Side-chain replacements in an antibody Fv against a PemK/MazF family toxin

The target is a type II toxin-antitoxin system PemK/MazF family toxin from Cetobacterium sp.

Target sequence: MPMLKGEVWLAEFPFEEDPNQSKIRPVVILDNGNLEHLKVLSVKITSKFARDEYDVPLLYWQQAKLRFPSIARTSKFMYLPKSVFKYRLGDLHDDDMKLLETKFMEFIMNSNK

Starting Fv, numbered sequentially along each chain: VH: QVQLVQSGAEVKKPGSSVKVSCKASGGSISNLRISWVRQAPGQGLEWMGWIDAFIGYKNYAQKFQGRVIITADESSNTAYMELNSLKSEDTAVYYCAKDLVYTEDGIPGPSNGALDIWGQGTMVTVSS VL: DIVLTQTPLSLPVSLGDQASISCRSSQSLVDEDDDNYVHWYLQKPGQSPKLLIYKTSNRASGVPDRFSGSGSGTDFTLKISRVEAEDLGVYFCSQETLTLKITFGAGTKLELK

Co-folded model of the target and the binder:
């Protein structure tokens, strides 16, 4: 089952404060490259308000089959095993995906400073 | 305001199945998440599962996994709960209920499982 | 599964008393995006449950202000400032957090002495 960049899924996403616990929430796949064929790079999606410049409002959230207005929190990413992906919702609009990738890269570069 | 009206009481024999309907009015069922909750006589509330009717995603309580089937039919605006292999301990009132949609600063969001509108309940009696 | 423990299971009162009902969850579900939330219901004899309090402290539509909810972490409380006859019945707490599964407390029967 291919899990491709831009796909939006419900997946078990670990708590930052206690990684032994997780919550099922929407995520978007950023990369299904050769990092490890059993894991994919994923970004958390939430219906909470944006907190900082790395939170990306998803303008076309309905097309991605999200039920509520949502943001992608690019600072909250993980390599997730495919086994925690529970249900495919849809695909992010290309414009949302472009901005998400830009902000993710900005976050990564600023975190290395 | 959304209303939920359930099918009538049923008397069933052990080993049979029951399918309870929950018809929504005042709103489209595809905008709702519908939970099924049962209550045995003199007992508390027991969540069985829910369906998000828009995407068809379902979640079941572990106790009912394999015996319960929750579905939604958009064309009839109705959700269903089917419970198979009935036993006498399945005698209960079965409720459907929908999630509250709350608004934060004018933006709708999930209520995290708050059930604001309930059906009237359907008594299912399992006896030989 | 998250277990909700309600105390007391039976609460005898006189009309006009203050009443306090506790709901304790088996684990804290504080995520940086979300807090633990508990919801409260009243079920009067022969009726469907009625939502009183959602997301810990918000009164549902039509619920009198003598009802208040509070709590965080694992400990949550429903208070009734002055019990009226219409408040008698069974109170349930509920939650949905980790696996998108709802659980209920066992209930607290508020009844006349």

All structures and effects described here come from computation, not from experiment.

The first variant carries light T99L in CDR-L3, where the threonine only grazes target I24. Predicted binding is essentially unchanged. The leucine packs against I24, but light L100 already does so, which may leave little to gain. The starting design remains the parent sequence.

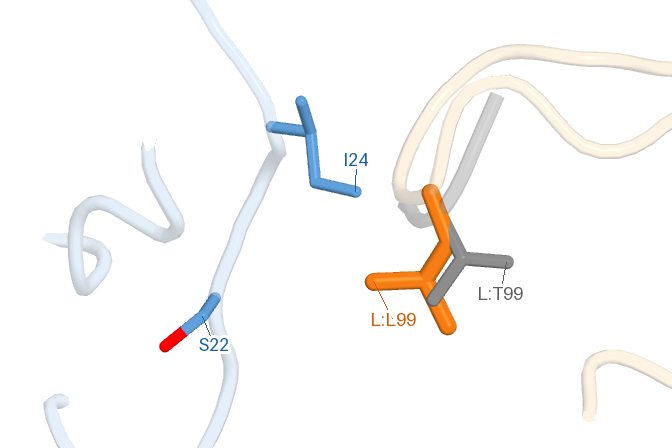
Light T99L beside target S22 and I24, with the old side chain in gray, the new one in orange and target residues in blue. In every panel, a dashed line is a polar contact in that particular model; the text goes by what most predictions agree on, which may be fewer bonds.

Heavy G56P + light Y37G replaces a CDR-H2 glycine at the edge of target Y87 and a CDR-L1 tyrosine that hydrogen-bonds to target K48. The pair is predicted to impair binding and is dropped. No reliable complex is modelled. Proline may strain the loop, and glycine cannot supply the tyrosine's hydrogen bond, but the two effects cannot be separated.

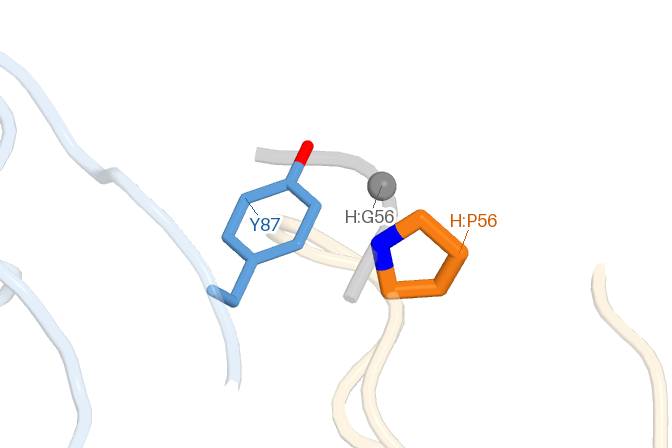
Heavy G56P with target Y87.

Heavy I55T alters a CDR-H2 residue that packs against target Y87 and L89 and makes a backbone hydrogen bond to Y87. This replacement is predicted to improve binding. Threonine keeps the bond and the L89 contact but gives up packing on Y87. New backbone hydrogen bonds join heavy L32 to target R67 and heavy F54 to target K65, while one from light E32 to target R51 disappears. A smaller, more polar residue may let the heavy-chain loops settle better. The variant becomes the parent sequence.

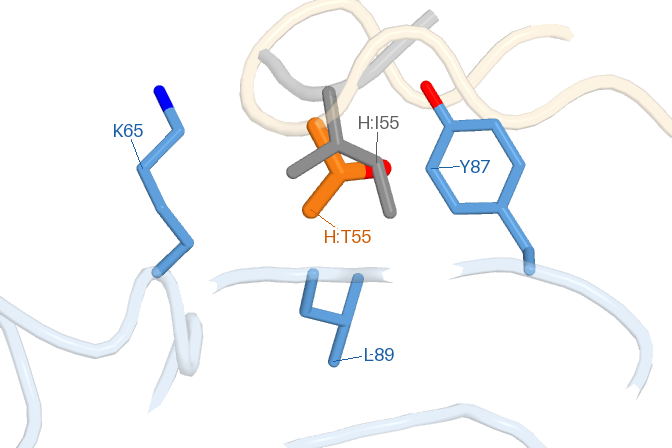
Heavy I55T with target K65, Y87 and L89.

In CDR-H2, heavy D52 forms a salt bridge with target R67, and the next variant carries D52N. It is predicted to impair binding severely, and aspartate is kept. The model finds no dependable binding arrangement. Because asparagine is similar in size but neutral, the charge pairing with R67 is probably a main anchor.

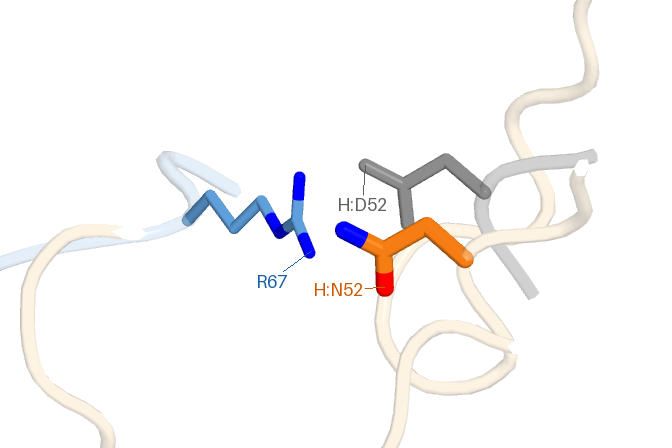
Heavy D52N with target R67.

Heavy L32Y changes a CDR-H1 residue with a backbone hydrogen bond to target R67. The tyrosine is predicted to impair binding and is not retained. It makes only marginal contact with R67, which instead gains a backbone bond to heavy S30, and the bond between heavy F54 and target K65 is lost. The larger ring may shift the loop.

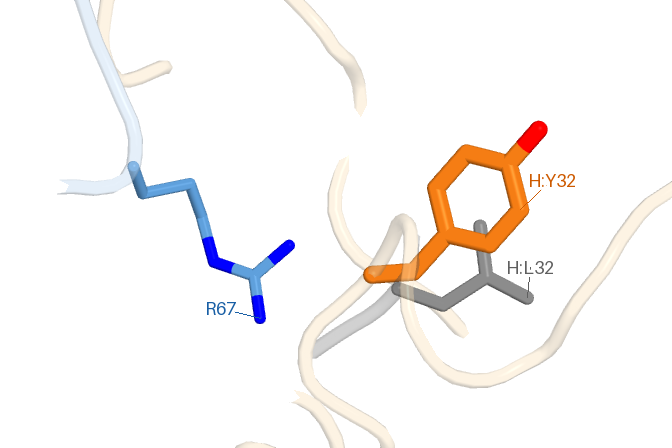
Heavy L32Y with target R67.

The neighboring heavy R33, which only brushes target R67, is replaced in R33L. A large impairment of binding is predicted, so arginine stays. Leucine packs against R67 and heavy V101 gains contact with target F68, but heavy F54 loses both its bond to K65 and its packing on R67. Although it places a positive charge near another, R33 may help organize the surrounding loops.

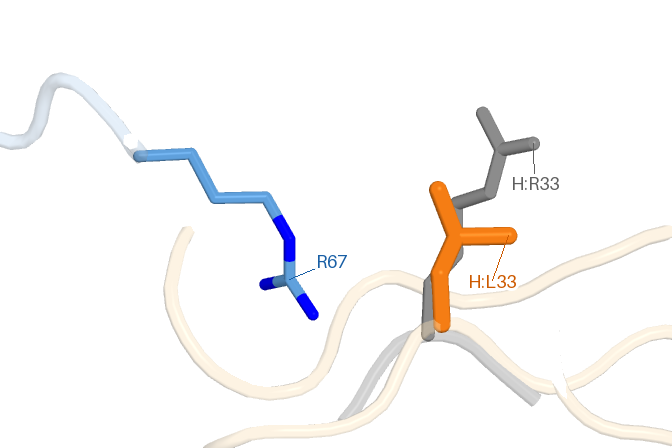
Heavy R33L with target R67.

Heavy R33Q + Y57R changes the same arginine together with a CDR-H2 tyrosine that lies against target L10 and Y87. The combination is predicted to impair binding sharply and is discarded. It yields no trustworthy model of the complex. Losing R33 could be enough, given the leucine variant, but a charged arginine also seems poorly suited to the largely nonpolar patch under Y57.

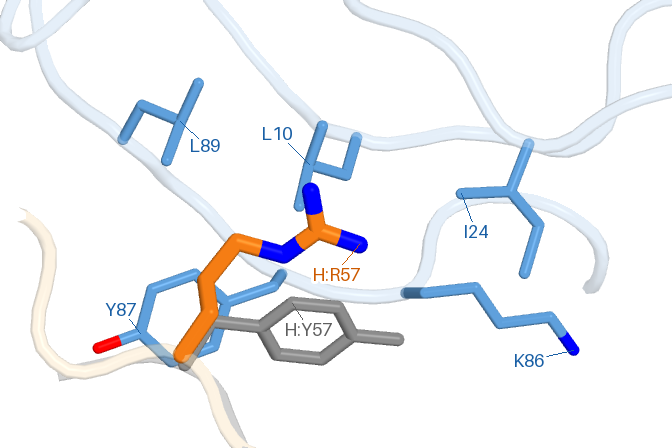
Heavy Y57R, with the variant laid onto the earlier design's pose, near target L10, I24, K86, Y87 and L89.

Heavy T55V exchanges a hydroxyl for a methyl group in the residue that contacts target L89 and bonds through the backbone to Y87. Valine is predicted to impair binding, and threonine remains. Packing on Y87 returns, but heavy F54 loses its bond to target K65 and its contact with R67, and light L98 leaves target K23. Since threonine outperforms both isoleucine and the similarly shaped valine, polarity probably matters here more than size.

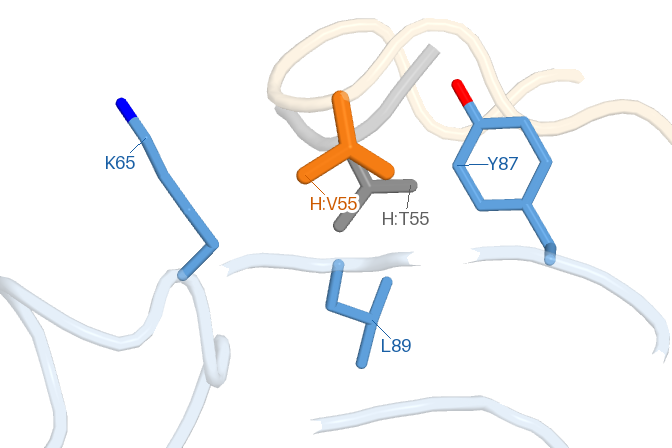
Heavy T55V with target K65, Y87 and L89.

In CDR-H3, heavy P110 rests against target F68 and is replaced in P110S. The prediction is that binding is greatly impaired, and the variant is set aside. Serine still contacts F68, as heavy P108 now does, but heavy E104 leaves target F49 and the bond from heavy F54 to K65 is lost. The proline ring probably holds the loop in shape.

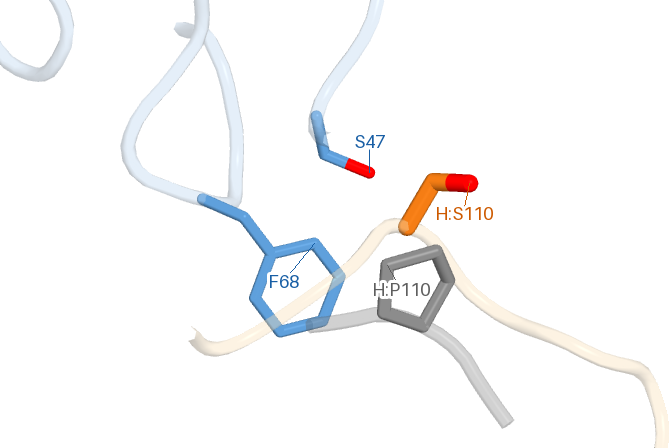
Heavy P110S with target S47 and F68.

Light E32S removes a CDR-L1 carboxylate that forms salt bridges with target K44 and K76 and packs on K76, but also sits near the acidic E16 and E17. This replacement is predicted to impair binding and is not kept. Serine only skims target E17, R51 and K76, and heavy F54 again loses its bond to K65. Attraction to the lysines apparently outweighs repulsion from the glutamates.

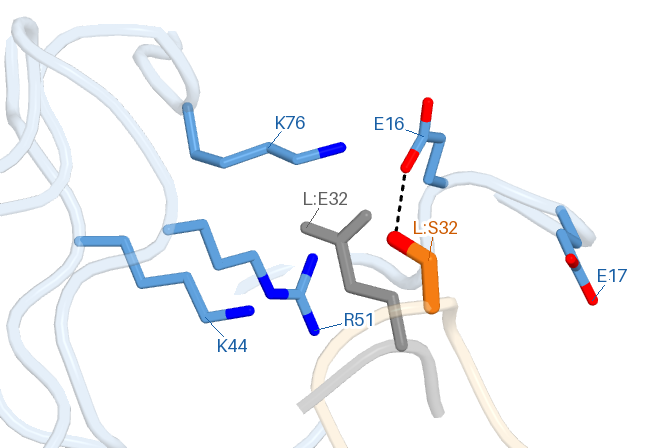
Light E32S with target E16, E17, K44, R51 and K76.

Heavy P108M concerns a CDR-H3 proline that lightly touches target F68 and P69. With methionine, predicted binding is impaired, so the parent sequence stands. The contacts are just as sparse as before and do not explain the result, although a loss of loop rigidity is possible.

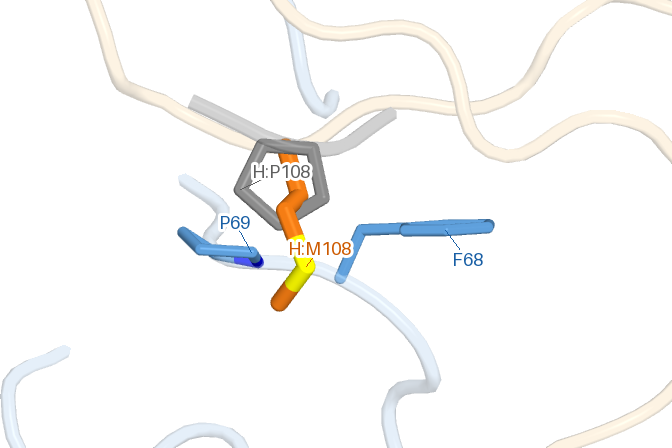
Heavy P108M with target F68 and P69.

Heavy G56Y puts an aromatic ring on the CDR-H2 glycine bordering target Y87. It is predicted to impair binding, and glycine is retained. The tyrosine gains no substantial contact with Y87. Heavy P108 now packs on target P69, but heavy F54 loses its bond to K65. The turn may need glycine's backbone freedom, which would also fit the earlier variant containing proline here.

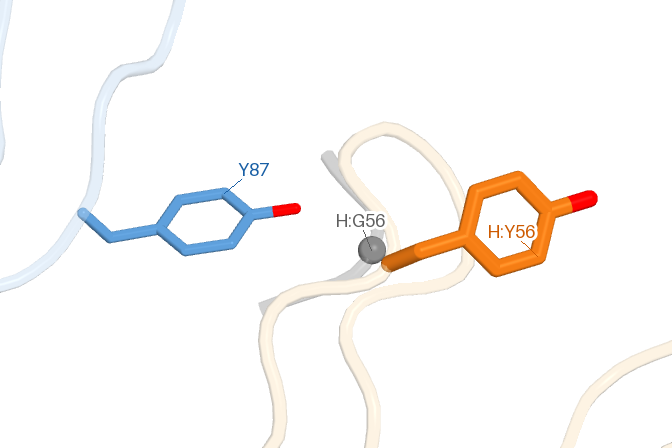
Heavy G56Y with target Y87.

Heavy A53Q + G109M enlarges two peripheral residues, one in CDR-H2 near target R67 and one in CDR-H3 near target F68. The pair is predicted to leave binding about the same and is not carried forward. Q53 only grazes R67, and M109 only grazes S47 and F68. Heavy V101 and P108 gain packing on target F68 and P69, respectively, without evident net benefit.

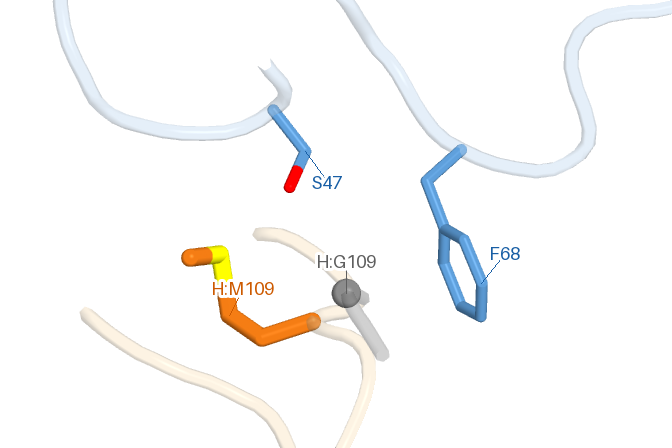
Heavy G109M with target S47 and F68.

Heavy I107V + G109M combines the same glycine replacement with a shorter side chain at a CDR-H3 position that packs against target F49 and P69. Together they are predicted to improve binding. Valine keeps both contacts, M109 stays peripheral, and heavy V101 and P108 again engage F68 and P69. Heavy R33 comes close to the like-charged target R67, and heavy L32 loses its backbone bond to that residue. CDR-H3 may fit the nonpolar surface better, but neither replacement is tested alone, so neither can take the credit. Both enter the parent sequence.

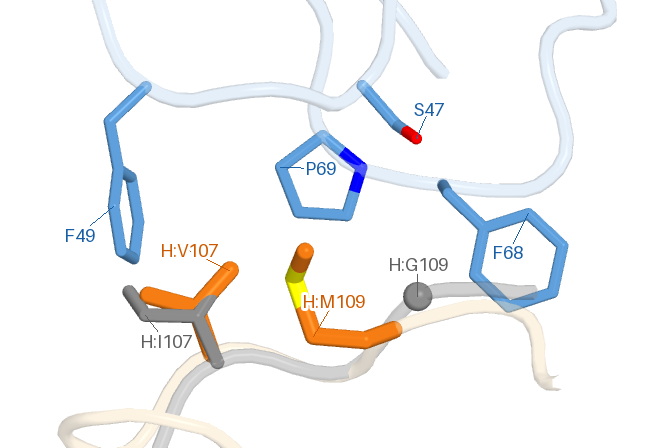
Heavy I107V + G109M with target S47, F49, F68 and P69.

Heavy F54D introduces an acid in CDR-H2, where phenylalanine packs along target K65 and R67. Binding is predicted to be impaired, and F54 stays. Aspartate forms a salt bridge with K65, but the packing is gone, as is the backbone bond from heavy N31 to R67. A ring lying against these long basic side chains seems more useful than another charge pair.

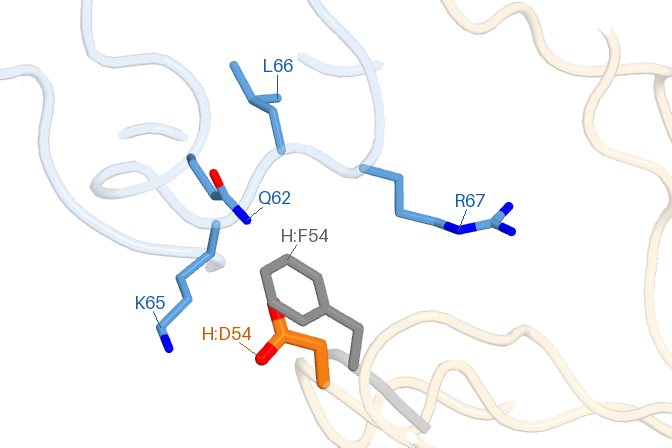
Heavy F54D with target Q62, K65, L66 and R67.

Heavy P110I places a branched hydrophobic residue at the proline that contacts target F68. It is predicted to impair binding heavily and is rejected. Isoleucine packs on R67 and F68, heavy P108 reaches F68, and heavy E104 gains a salt bridge with target K48. However, E104 loses F49 and heavy V107 loses P69. With both serine and isoleucine disturbing the F49 contact, proline's backbone constraint is the likely requirement.

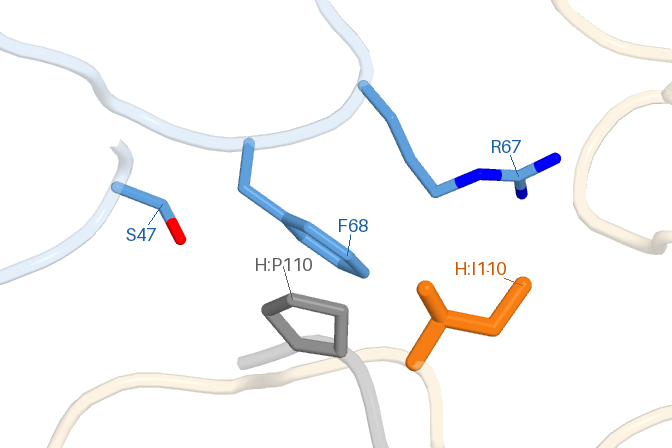
Heavy P110I with target S47, R67 and F68.

Light L29W enlarges a CDR-L1 residue that packs against target F15. The tryptophan is predicted to improve binding and joins the parent sequence. It keeps the F15 contact, while light D33 gains a backbone hydrogen bond to target K48 and packing on R73. Light T99 now packs on target I24, and light K55 no longer sits close to the like-charged K48. The larger ring may seat the light chain more favorably.

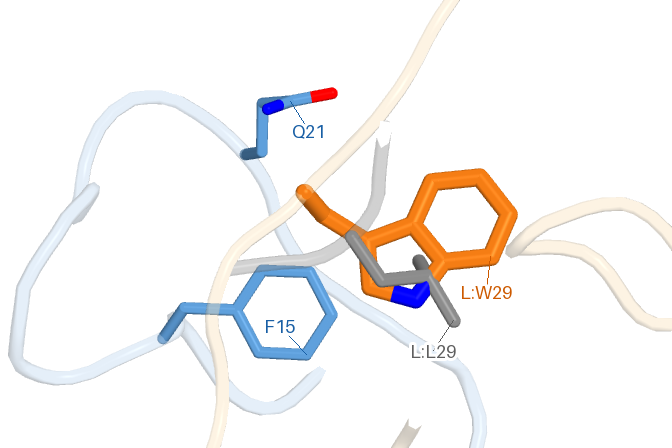
Light L29W with target F15 and Q21.

The best design carries heavy I55T + I107V + G109M and light L29W. It is predicted to improve binding greatly over the starting design, and its interface is modelled with confidence.

Final sequence: VH: QVQLVQSGAEVKKPGSSVKVSCKASGGSISNLRISWVRQAPGQGLEWMGWIDAFTGYKNYAQKFQGRVIITADESSNTAYMELNSLKSEDTAVYYCAKDLVYTEDGVPMPSNGALDIWGQGTMVTVSS VL: DIVLTQTPLSLPVSLGDQASISCRSSQSWVDEDDDNYVHWYLQKPGQSPKLLIYKTSNRASGVPDRFSGSGSGTDFTLKISRVEAEDLGVYFCSQETLTLKITFGAGTKLELK

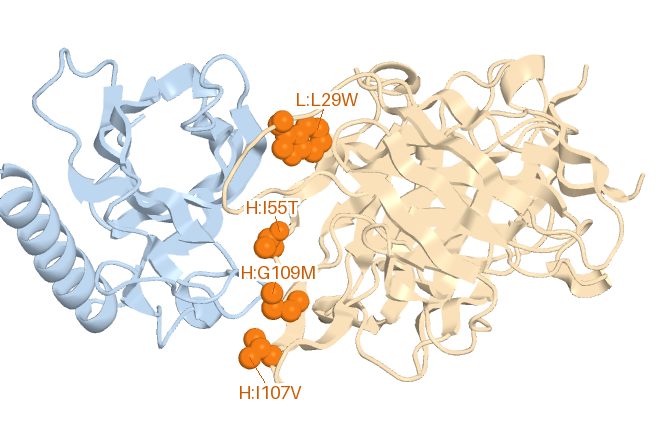
The final complex, with the target in pale blue, the binder in pale orange and side chains that differ from the start as orange spheres.

The predictions favor a binder that pairs acids with the target's basic residues and covers its exposed aromatic ones. Around target R67 and K65, they favor an acid at heavy 52 and an aromatic ring at heavy 54, with L32 and R33 preserved. At target L10, Y87 and L89, the favored heavy-chain arrangement is a small polar T55, a flexible G56 and an aromatic Y57. Target F49, F68 and P69 are best met by a nonpolar CDR-H3 that keeps P108 and especially P110, with V107 and M109 supported only as a pair.

On the light chain, the models favor tryptophan at 29 against target F15 and an acidic run from D31 to D35 facing target K23, R25, K44, K48, R51, R73 and K76, although only E32 in that run is tested. Light L98 and L100 contact target I24, where more bulk at light 99 adds no clear benefit. The predictions argue against neutralizing heavy D52 or light E32, replacing heavy R33 or the CDR-H3 prolines, and crowding heavy 32 or 56. A new local contact is of little predicted value when it costs neighboring packing or backbone hydrogen bonds.